Student: The target is the UPF0102 protein B9G39_19365 from Zooshikella ganghwensis, or possibly one domain of it. Its site combines a helical surface with nearby strands and loops.

The target sequence is: MFWRLSHRHRGSQHEDFALAYLKQHGLKLVQRNYAWKGGEIDLIMLDKTTLVFIEVRYRKNTTYGTAAETLTSSKQRKLINTAKHFLLTQAKHNPPCRFDLLAITGQMPDQQTEWVKNIIQLTY

The starting design, a helical minibinder of 81 residues, is: MSQYERERRELKRQLAGFLERAEEVARENGPEAERIVDSMVQVIRFLLRVDPQFADLYERTLARLLEIQERVREQRRRQQQ

The two are predicted to dock like this:
Amino acid sequence: MFWRLSHRHRGSQHEDFALAYLKQHGLKLVQRNYAWKGGEIDLIMLDKTTLVFIEVRYRKNTTYGTAAETLTSSKQRKLINTAKHFLLTQAKHNPPCRFDLLAITGQMPDQQTEWVKNIIQLTY
Amino acid sequence: MSQYERERRELKRQLAGFLERAEEVARENGPEAERIVDSMVQVIRFLLRVDPQFADLYERTLARLLEIQERVREQRRRQQQ
């Protein structure tokens, strides 16, 4: 198990860019590449007192319009299940929580970003 | 076994461990016990909102946590007398 986790530390250039972008907007890193058998989350960060689970998405070109498209229901379920695992094993983090998407489009130096907050609709 | 049944079984295991940790926090009665249990209550309330397909499991867990929370709060009140 540990050898797989260490090989995953080759984080993408785009994930590093996403982290720097979000830090510039005041978010603080809690954890990167949180994973378990049920899924993974690219970035877990704090926006003041709100815990934010972040999916980082990259597209090379913009021929389909914006990069910030909806998540598939399968990916959405994996994100929710991984957040559940994090919250239930890390009981010290206090809600509120939300799920965000950071979409990166294009290639350096002309990358564009779109930060979509609350991409998973909560049920009341 | 269906995907729903696998997720439910895994969630039951996670919630059982979560409750066990809450009982340990209450039993140890450290200086942060009330804050930790309050946070655990808030986690379950959040999961009720985001994951309602397992509401029955979360509601049962919440009921247990609220009992633990009251015990921790009562212990603190008695220490202040």
């Amino acid at each position: 198990m540990f050898w797989r986790l260490s090989h995953r530390h080759r984080g993408s250039q785009h994930e590093d860019f996403a982290l720097a972008y979000l830090k510039q907007h005041g978010l603080k890193l809690v954890q990167r590449n949180y994973a378990w058998k049920g899924g993974e989350i690219d970035l877990i960060m704090l926006d003041k007192t709100t815990l934010v689970f972040i999916e980082v998405r990259y597209r090379k070109n913009t021929t389909y319009g914006t990069a910030a498209e909806t998540l598939t229901s399968s990916k959405q379920r994996k994100l929710i299940n991984t957040a559940k695992h994090f919250l239930l094993t890390q009981a010290k983090h206090n809600p509120p929580c939300r799920f965000d998407l950071l979409a990166i489009t294009g290639q350096m130096p002309d990358q564009q970003t779109e930060w979509v907050k609350n991409i998973i609709q909560l049920t009341y | 076994m269906s995907q729903y049944e696998r997720e439910r079984r895994e969630l039951k295991r996670q919630l059982a461990g979560f409750l066990e940790r809450a009982e340990e926090v209450a039993r140890e009665n450290g200086p942060e016990a009330e804050r930790i249990v309050d946070s655990m209550v808030q986690v379950i309330r959040f999961l009720l909102r985001v994951d309602p397909q397992f509401a029955d499991l979360y509601e049962r867990t919440l009921a247990r946590l609220l009992e633990i929370q009251e015990r921790v709060r009562e212990q603190r009140r008695r220490q202040q007398q």

How do they meet?

Tutor: All structures and outcomes here are computed predictions, not laboratory measurements. Binder Gln14, Leu15 and Phe18 in helix 1, with Val43, Phe46 and Leu47 in helix 2, gather around the target's Leu87 and Leu88. Binder Glu7, Glu10 and Asp51 form salt bridges with target Arg77, Lys37 and Lys84, respectively. Each trial starts from the best design so far, the baseline, and is compared with it.

Student: What happens with Arg21Gln in helix 1 and Ile44Tyr in helix 2?

Tutor: The pair ranks far worse. Binder Arg21 starts with a hydrogen bond to the backbone of target Leu88, a residue that binder Ile44 only grazes. The variant cannot be placed reliably, so a lost bond and crowding by tyrosine are both just possibilities.

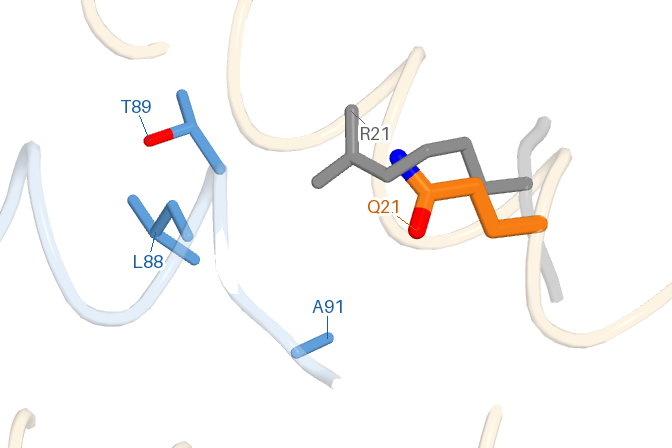
Arg21Gln is shown with the old side chain in gray, the new in orange, and target Leu88, Thr89 and Ala91 in blue. These views use one predicted model apiece and draw its polar contacts as dashes; the text goes by what most predictions agree on, which may be fewer bonds.

Student: And Phe46Leu with Leu47Tyr, both in helix 2?

Tutor: Predicted affinity decreases sharply, and no convincing binding arrangement emerges. In the baseline, binder Phe46 rests on target Leu87 and Cys97, and binder Leu47 on target Lys84 and Leu88. Shrinking one while enlarging its neighbor may spoil a close hydrophobic fit.

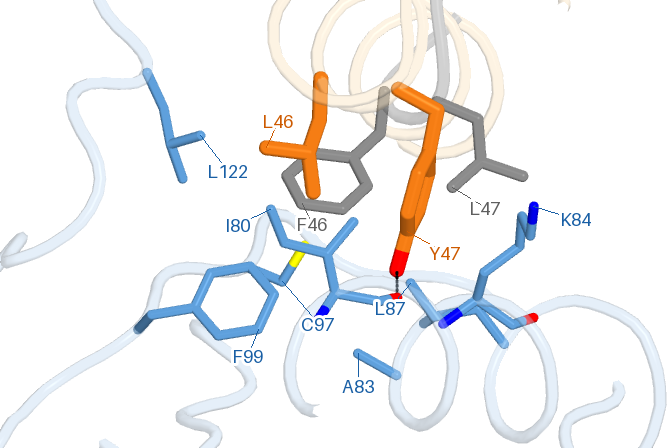
Phe46Leu and Leu47Tyr appear among target residues including Lys84, Leu87 and Cys97.

Student: How does Glu10Asp in helix 1 fare?

Tutor: It ranks better and becomes the baseline. Aspartate is one methylene shorter with the same charge, and it keeps the salt bridge to target Lys37 while losing the packing on target Trp36 in this model. A less flexible side chain may be cheaper to hold in place, but the contacts alone do not explain the gain.

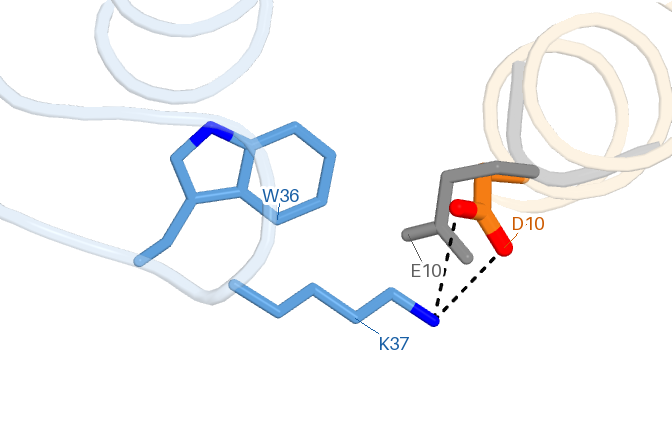
Glu10Asp is drawn beside target Trp36 and Lys37.

Student: With Asp10 in place, what about Phe18Leu in helix 1 and Val43Ala in helix 2?

Tutor: They underperform in silico. Binder Phe18 and Val43 sit against target Leu88 and Leu87, respectively, and their smaller replacements hardly reach them. Elsewhere, binder Glu7 loses its bridge to target Arg77, and binder Val50 leaves target Leu122. Thinner hydrophobic coverage is a likely cause, though either change could be responsible.

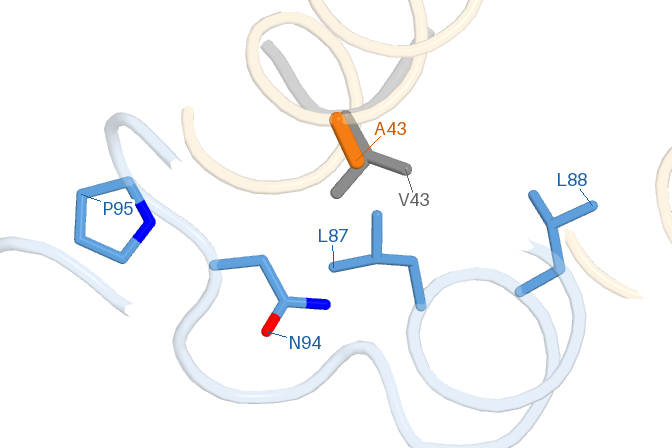
Val43Ala is shown near target Leu87, Leu88, Asn94 and Pro95.

Student: Suppose Glu7Arg and Arg13Gln in helix 1 come with Phe46Leu.

Tutor: That ranks far worse, with no dependable model of the complex. Binder Glu7 normally pairs with target Arg77 and hydrogen-bonds to target Asn81, so arginine there could bring repulsion. Replacing binder Arg13 should relieve a like-charge encounter with target Lys37, but any benefit is hidden in a trial that also removes the Phe46 ring.

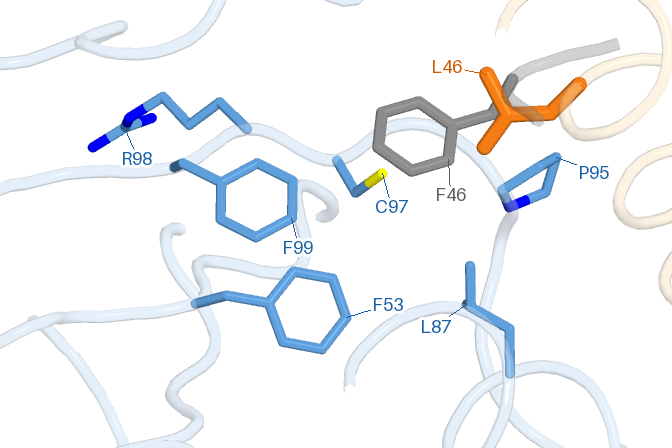
Phe46Leu appears with target residues including Leu87, Pro95, Cys97 and Phe99.

Student: What does Gln14Asp do in helix 1?

Tutor: Predicted affinity is essentially unchanged, so the baseline stays. Binder Gln14 lies against target His85 and Leu88, while the shorter aspartate keeps only Leu88. Binder Val43 picks up target Asn94, which may offset the loss.

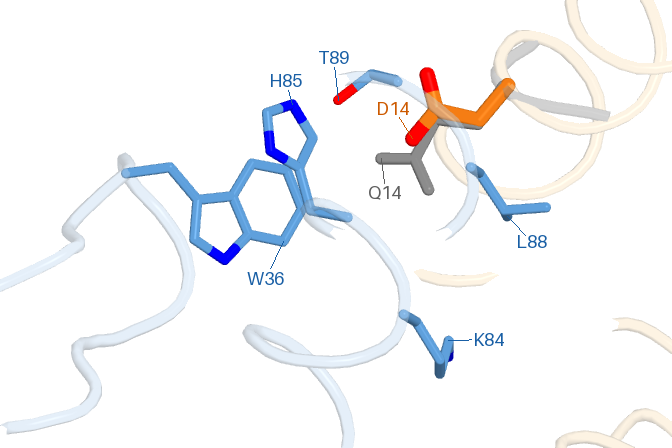
Gln14Asp is drawn with target Trp36, Lys84, His85, Leu88 and Thr89.

Student: And Tyr58Arg, over in helix 3?

Tutor: It underperforms badly in silico, and its position on the target is uncertain. Binder Tyr58 only brushes target Lys84, so lost contact explains little. Arginine might repel that lysine, or the ring might help hold the binder's helices together.

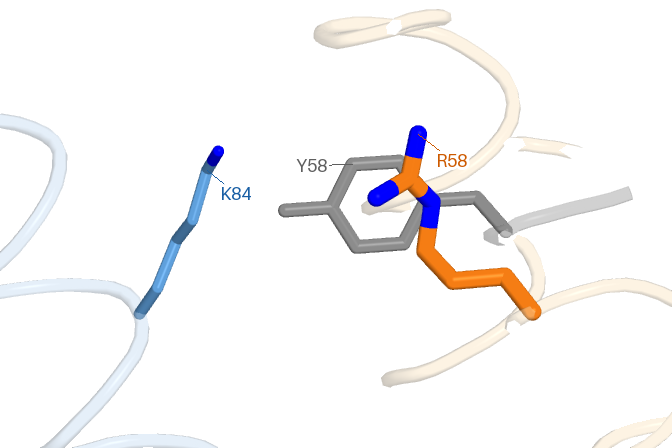
Tyr58Arg is shown next to target Lys84.

Student: How about Gln14Gly together with Arg71Glu in helix 3?

Tutor: Predicted affinity decreases. With no side chain, binder Gly14 loses target His85 and scarcely meets target Leu88; glycine also tends to destabilize helices. Binder position 71 has no lasting contact with the target in either form. That makes glycine the likelier cause, although the trial does not separate them.

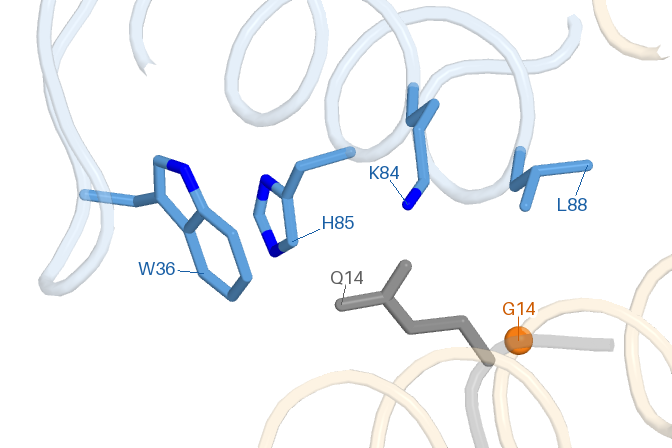
Gln14Gly appears beside target Trp36, Lys84, His85 and Leu88.

Student: What comes of Arg49Tyr in helix 2 and Asp51Glu in the following loop?

Tutor: The variant ranks worse. Binder Arg49 only skims target Leu122, whereas tyrosine settles against target Tyr124. Binder Glu51 keeps the salt bridge to target Lys84 but loses aspartate's packing on target Ile80, and binder Glu7's bridge to target Arg77 disappears. Perhaps accommodating the new side chains shifts the binder at a net cost.

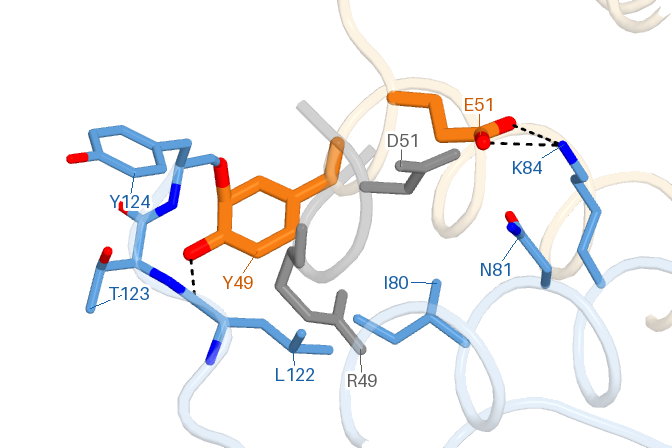
Arg49Tyr and Asp51Glu are shown with target residues including Ile80, Lys84, Leu122 and Tyr124.

Student: What about Phe18Ser alone?

Tutor: It underperforms in silico. Serine hydrogen-bonds to the backbone of target Leu88, replacing the ring's packing on that residue, and binder Ser39 loses touch with target Asn94. A polar bond apparently does not repay the lost hydrophobic surface.

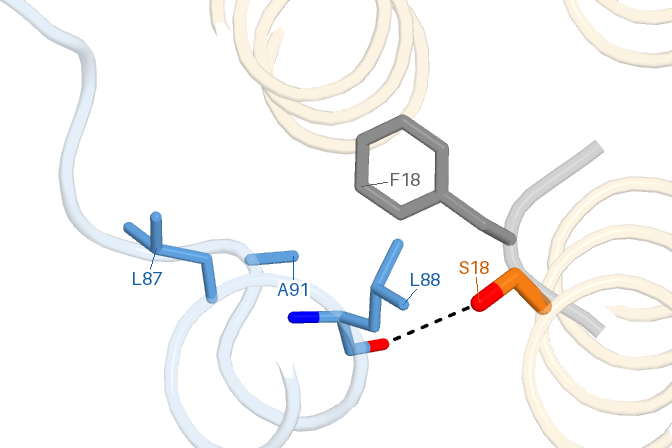
Phe18Ser is drawn near target Leu87, Leu88 and Ala91.

Student: And Arg21Ile combined with Phe46Ser?

Tutor: There is a large decrease in predicted affinity, and the docking is unresolved. Binder Arg21 has only a glancing contact with target Ala91 in this baseline, while binder Phe46 covers target Leu87 and Cys97. Small, polar serine seems a poor substitute on that surface, though isoleucine may contribute too.

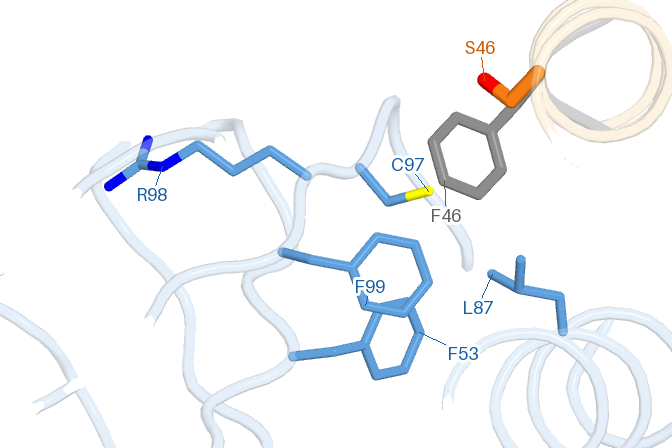
Phe46Ser appears among target residues including Leu87, Cys97 and Phe99.

Student: How does Glu7Ser do by itself?

Tutor: It ranks worse. Serine makes neither the salt bridge to target Arg77 nor the hydrogen bond to target Asn81, and binder Ser39 slips from target Asn94. Because the change is isolated, it suggests that glutamate's reach and charge are useful here.

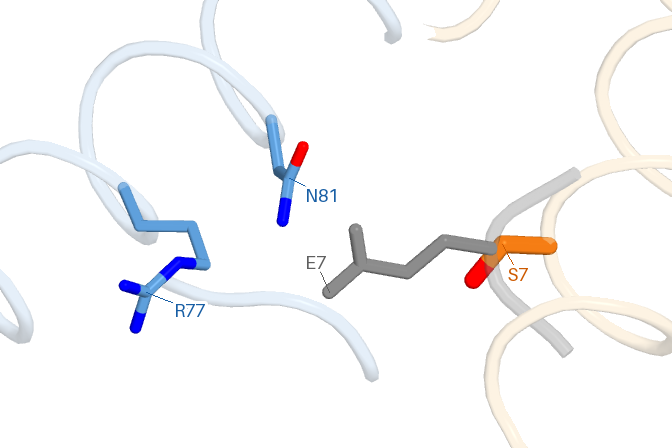
Glu7Ser is shown with target Arg77 and Asn81.

Student: What does Lys12Glu in helix 1 give?

Tutor: It ranks about level with the baseline and is not kept. Neither side chain engages the target consistently, which probably explains why reversing the charge is tolerated. Binder Glu7 adds packing against target Arg77, without evident benefit.

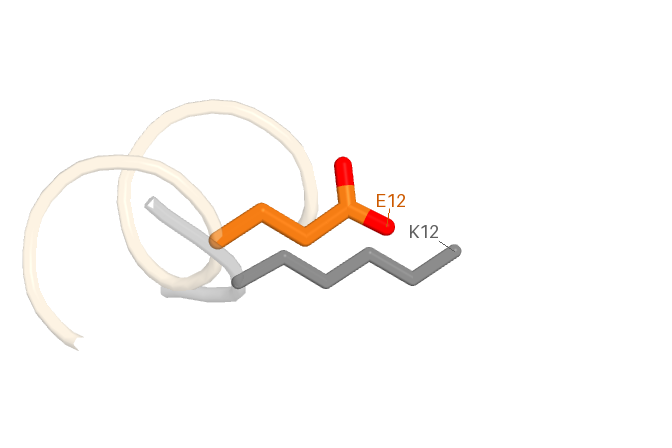
Lys12Glu is shown with no target residue close enough to draw.

Student: What if Gln14Tyr accompanies Phe46Leu?

Tutor: The design underperforms heavily in silico and has no trustworthy placement. Tyrosine could crowd target His85 and Leu88, while leucine could underfill the space by target Leu87 and Cys97. Every variant so far lacking binder Phe46 fares similarly, which casts suspicion on losing the ring, but each carries other changes.

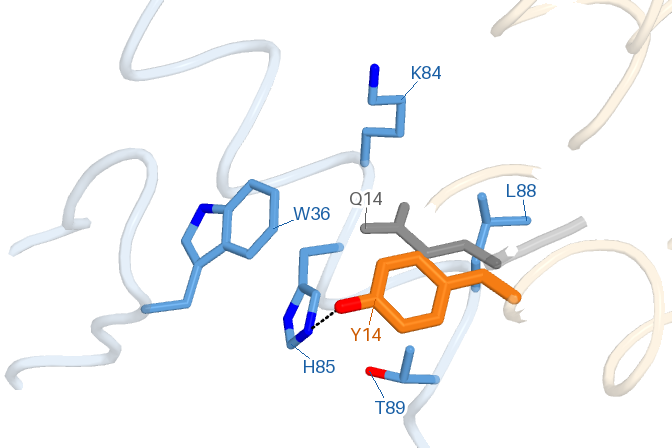
Gln14Tyr is drawn beside target Trp36, Lys84, His85, Leu88 and Thr89.

Student: And Phe18Tyr, Val43Pro and Leu47Gly together?

Tutor: They rank far worse. The original binder residues cover target Lys84, Leu87 and Leu88. Proline interrupts helical hydrogen bonding and glycine adds flexibility, so helix 2 may lose its shape as well as its packing. The modelled complex is too uncertain to show this, or to judge the tyrosine.

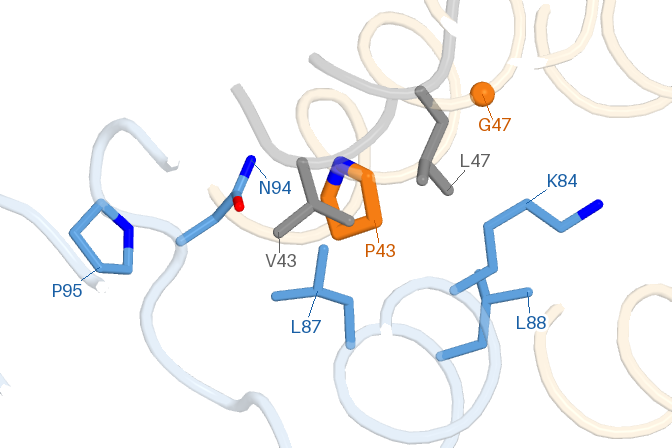
Val43Pro and Leu47Gly appear with target Lys84, Leu87, Leu88, Asn94 and Pro95.

Student: What about Arg9Glu in helix 1 and Ala33Gln in helix 2?

Tutor: Predicted affinity increases, and both join the baseline. Neither position holds a stable contact with the target, before or after. Elsewhere, binder Val43 trades target Leu87 for Asn94, and binder Val50 gains target Ile80. The effect looks indirect; a more negative binder might suit this site's positive residues, but neither change can be singled out.

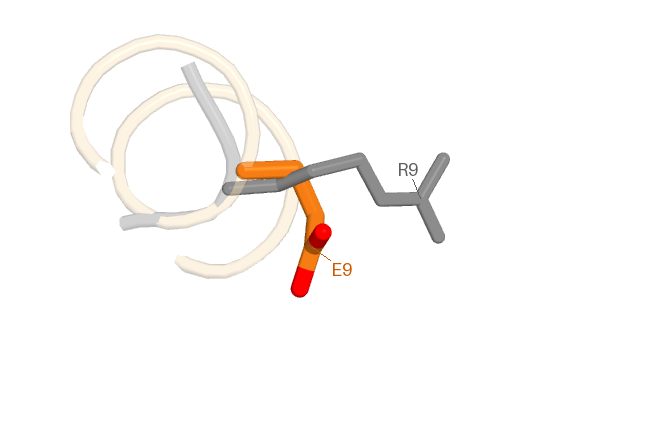
Arg9Glu is shown without target residues, as none lies near enough.

Student: How does Gln14Asp fare on this baseline?

Tutor: This time it ranks worse. Aspartate again loses target His85, while keeping target Leu88 and Thr89. Earlier it came with a new contact between binder Val43 and target Asn94, which this baseline already has, so perhaps nothing now compensates. A neutral change need not stay neutral in another background.

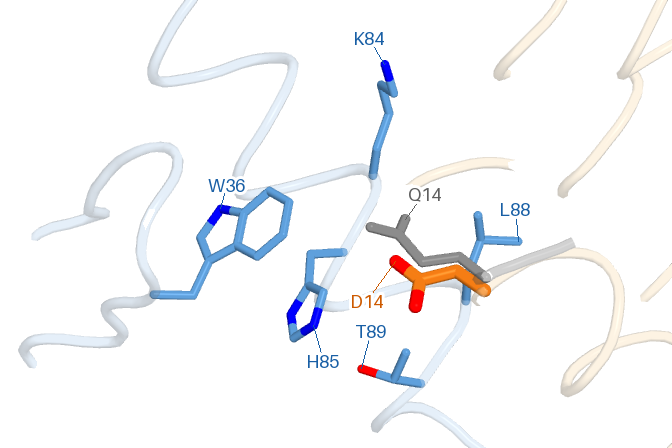
Gln14Asp appears near target Trp36, Lys84, His85, Leu88 and Thr89.

Student: What happens with Glu7Arg, Asp10Asn and Asp51Arg?

Tutor: Predicted affinity decreases steeply, leaving no credible bound arrangement. In the baseline, binder Glu7 pairs with target Arg77, binder Asp10 with target Lys37, and binder Asp51 with target Arg77 and Lys84. Removing these acids and introducing arginines plausibly turns attraction into repulsion.

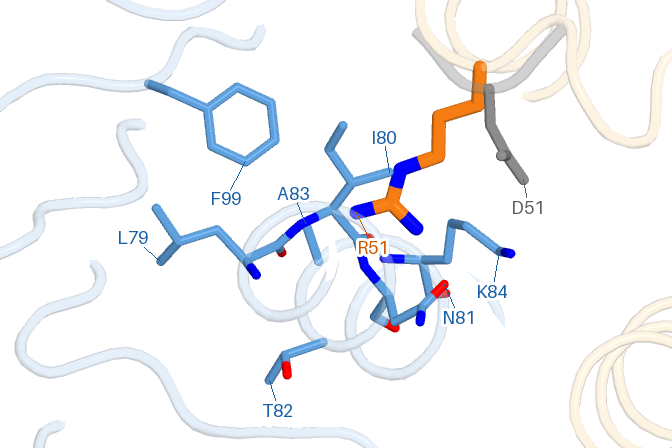
Asp51Arg, with the variant laid onto the earlier design's pose, is shown near target residues including Ile80, Asn81 and Lys84.

Student: And Asp10Gln and Arg21Asn, with Val50Leu in helix 2?

Tutor: These outperform the baseline in silico and are kept. Binder Asp10 by now rests on target Trp36; glutamine retains that but gives up the bridge to target Lys37. Binder position 21 has no persistent contact either way, and binder Gln14 loses target His85. Binder Leu50 meets target Ile80, Phe99 and Leu122, as valine does. Its extra bulk may fill that hydrophobic patch better, but the gain belongs to the combination.

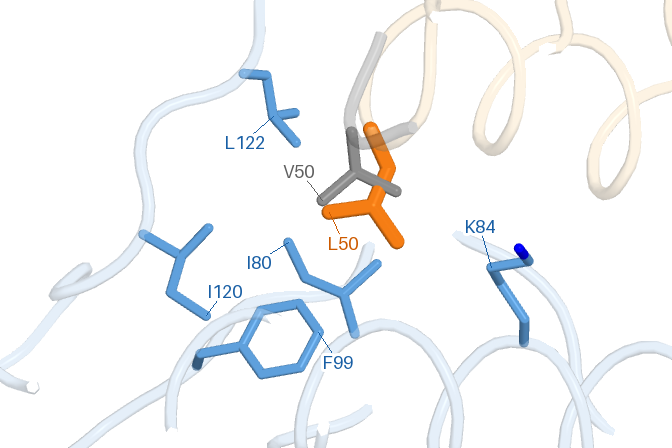
Val50Leu is drawn with target Ile80, Lys84, Phe99, Ile120 and Leu122.

Student: Which design is best overall?

Tutor: That one, which ranks far better than the start and has a confidently predicted interface. Relative to the start, it carries Arg9Glu, Glu10Gln, Arg21Asn, Ala33Gln and Val50Leu.

Its sequence is: MSQYEREREQLKRQLAGFLENAEEVARENGPEQERIVDSMVQVIRFLLRLDPQFADLYERTLARLLEIQERVREQRRRQQQ

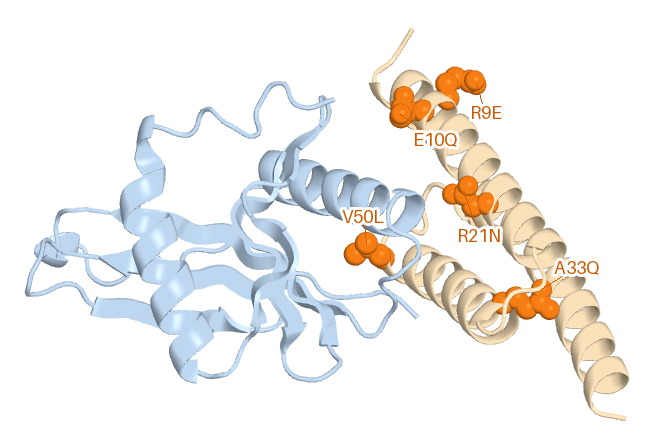
The whole final complex is shown with the target in pale blue, the binder in pale orange, and side chains that differ from the start as orange spheres.

Student: So what does this target want from a binder?

Tutor: The predictions favor a well-filled hydrophobic center. Binder Leu15, Phe18 and Leu47 cover target Leu88, and binder Val43 meets target Leu87 and Asn94. The aromatic binder Phe46 spans target Leu87, Pro95, Cys97 and Leu122, while aliphatic Leu50 lies on the patch around target Phe99. Beside it, the backbone of binder Arg49 hydrogen-bonds to target Thr123.

Around that center, they favor acids at binder positions 7 and 51, facing target Arg77 and Lys84, with the evidence clearest for Glu7. Glutamine suits binder position 14, against target Leu88, and position 10, against target Trp36, where a salt bridge appears dispensable.

They disfavor shrinking binder Phe18 or Glu7 and putting arginine in place of Tyr58. Combined changes also warn against replacing Phe46, reversing the interface acids, and introducing proline or glycine into the contacting helices.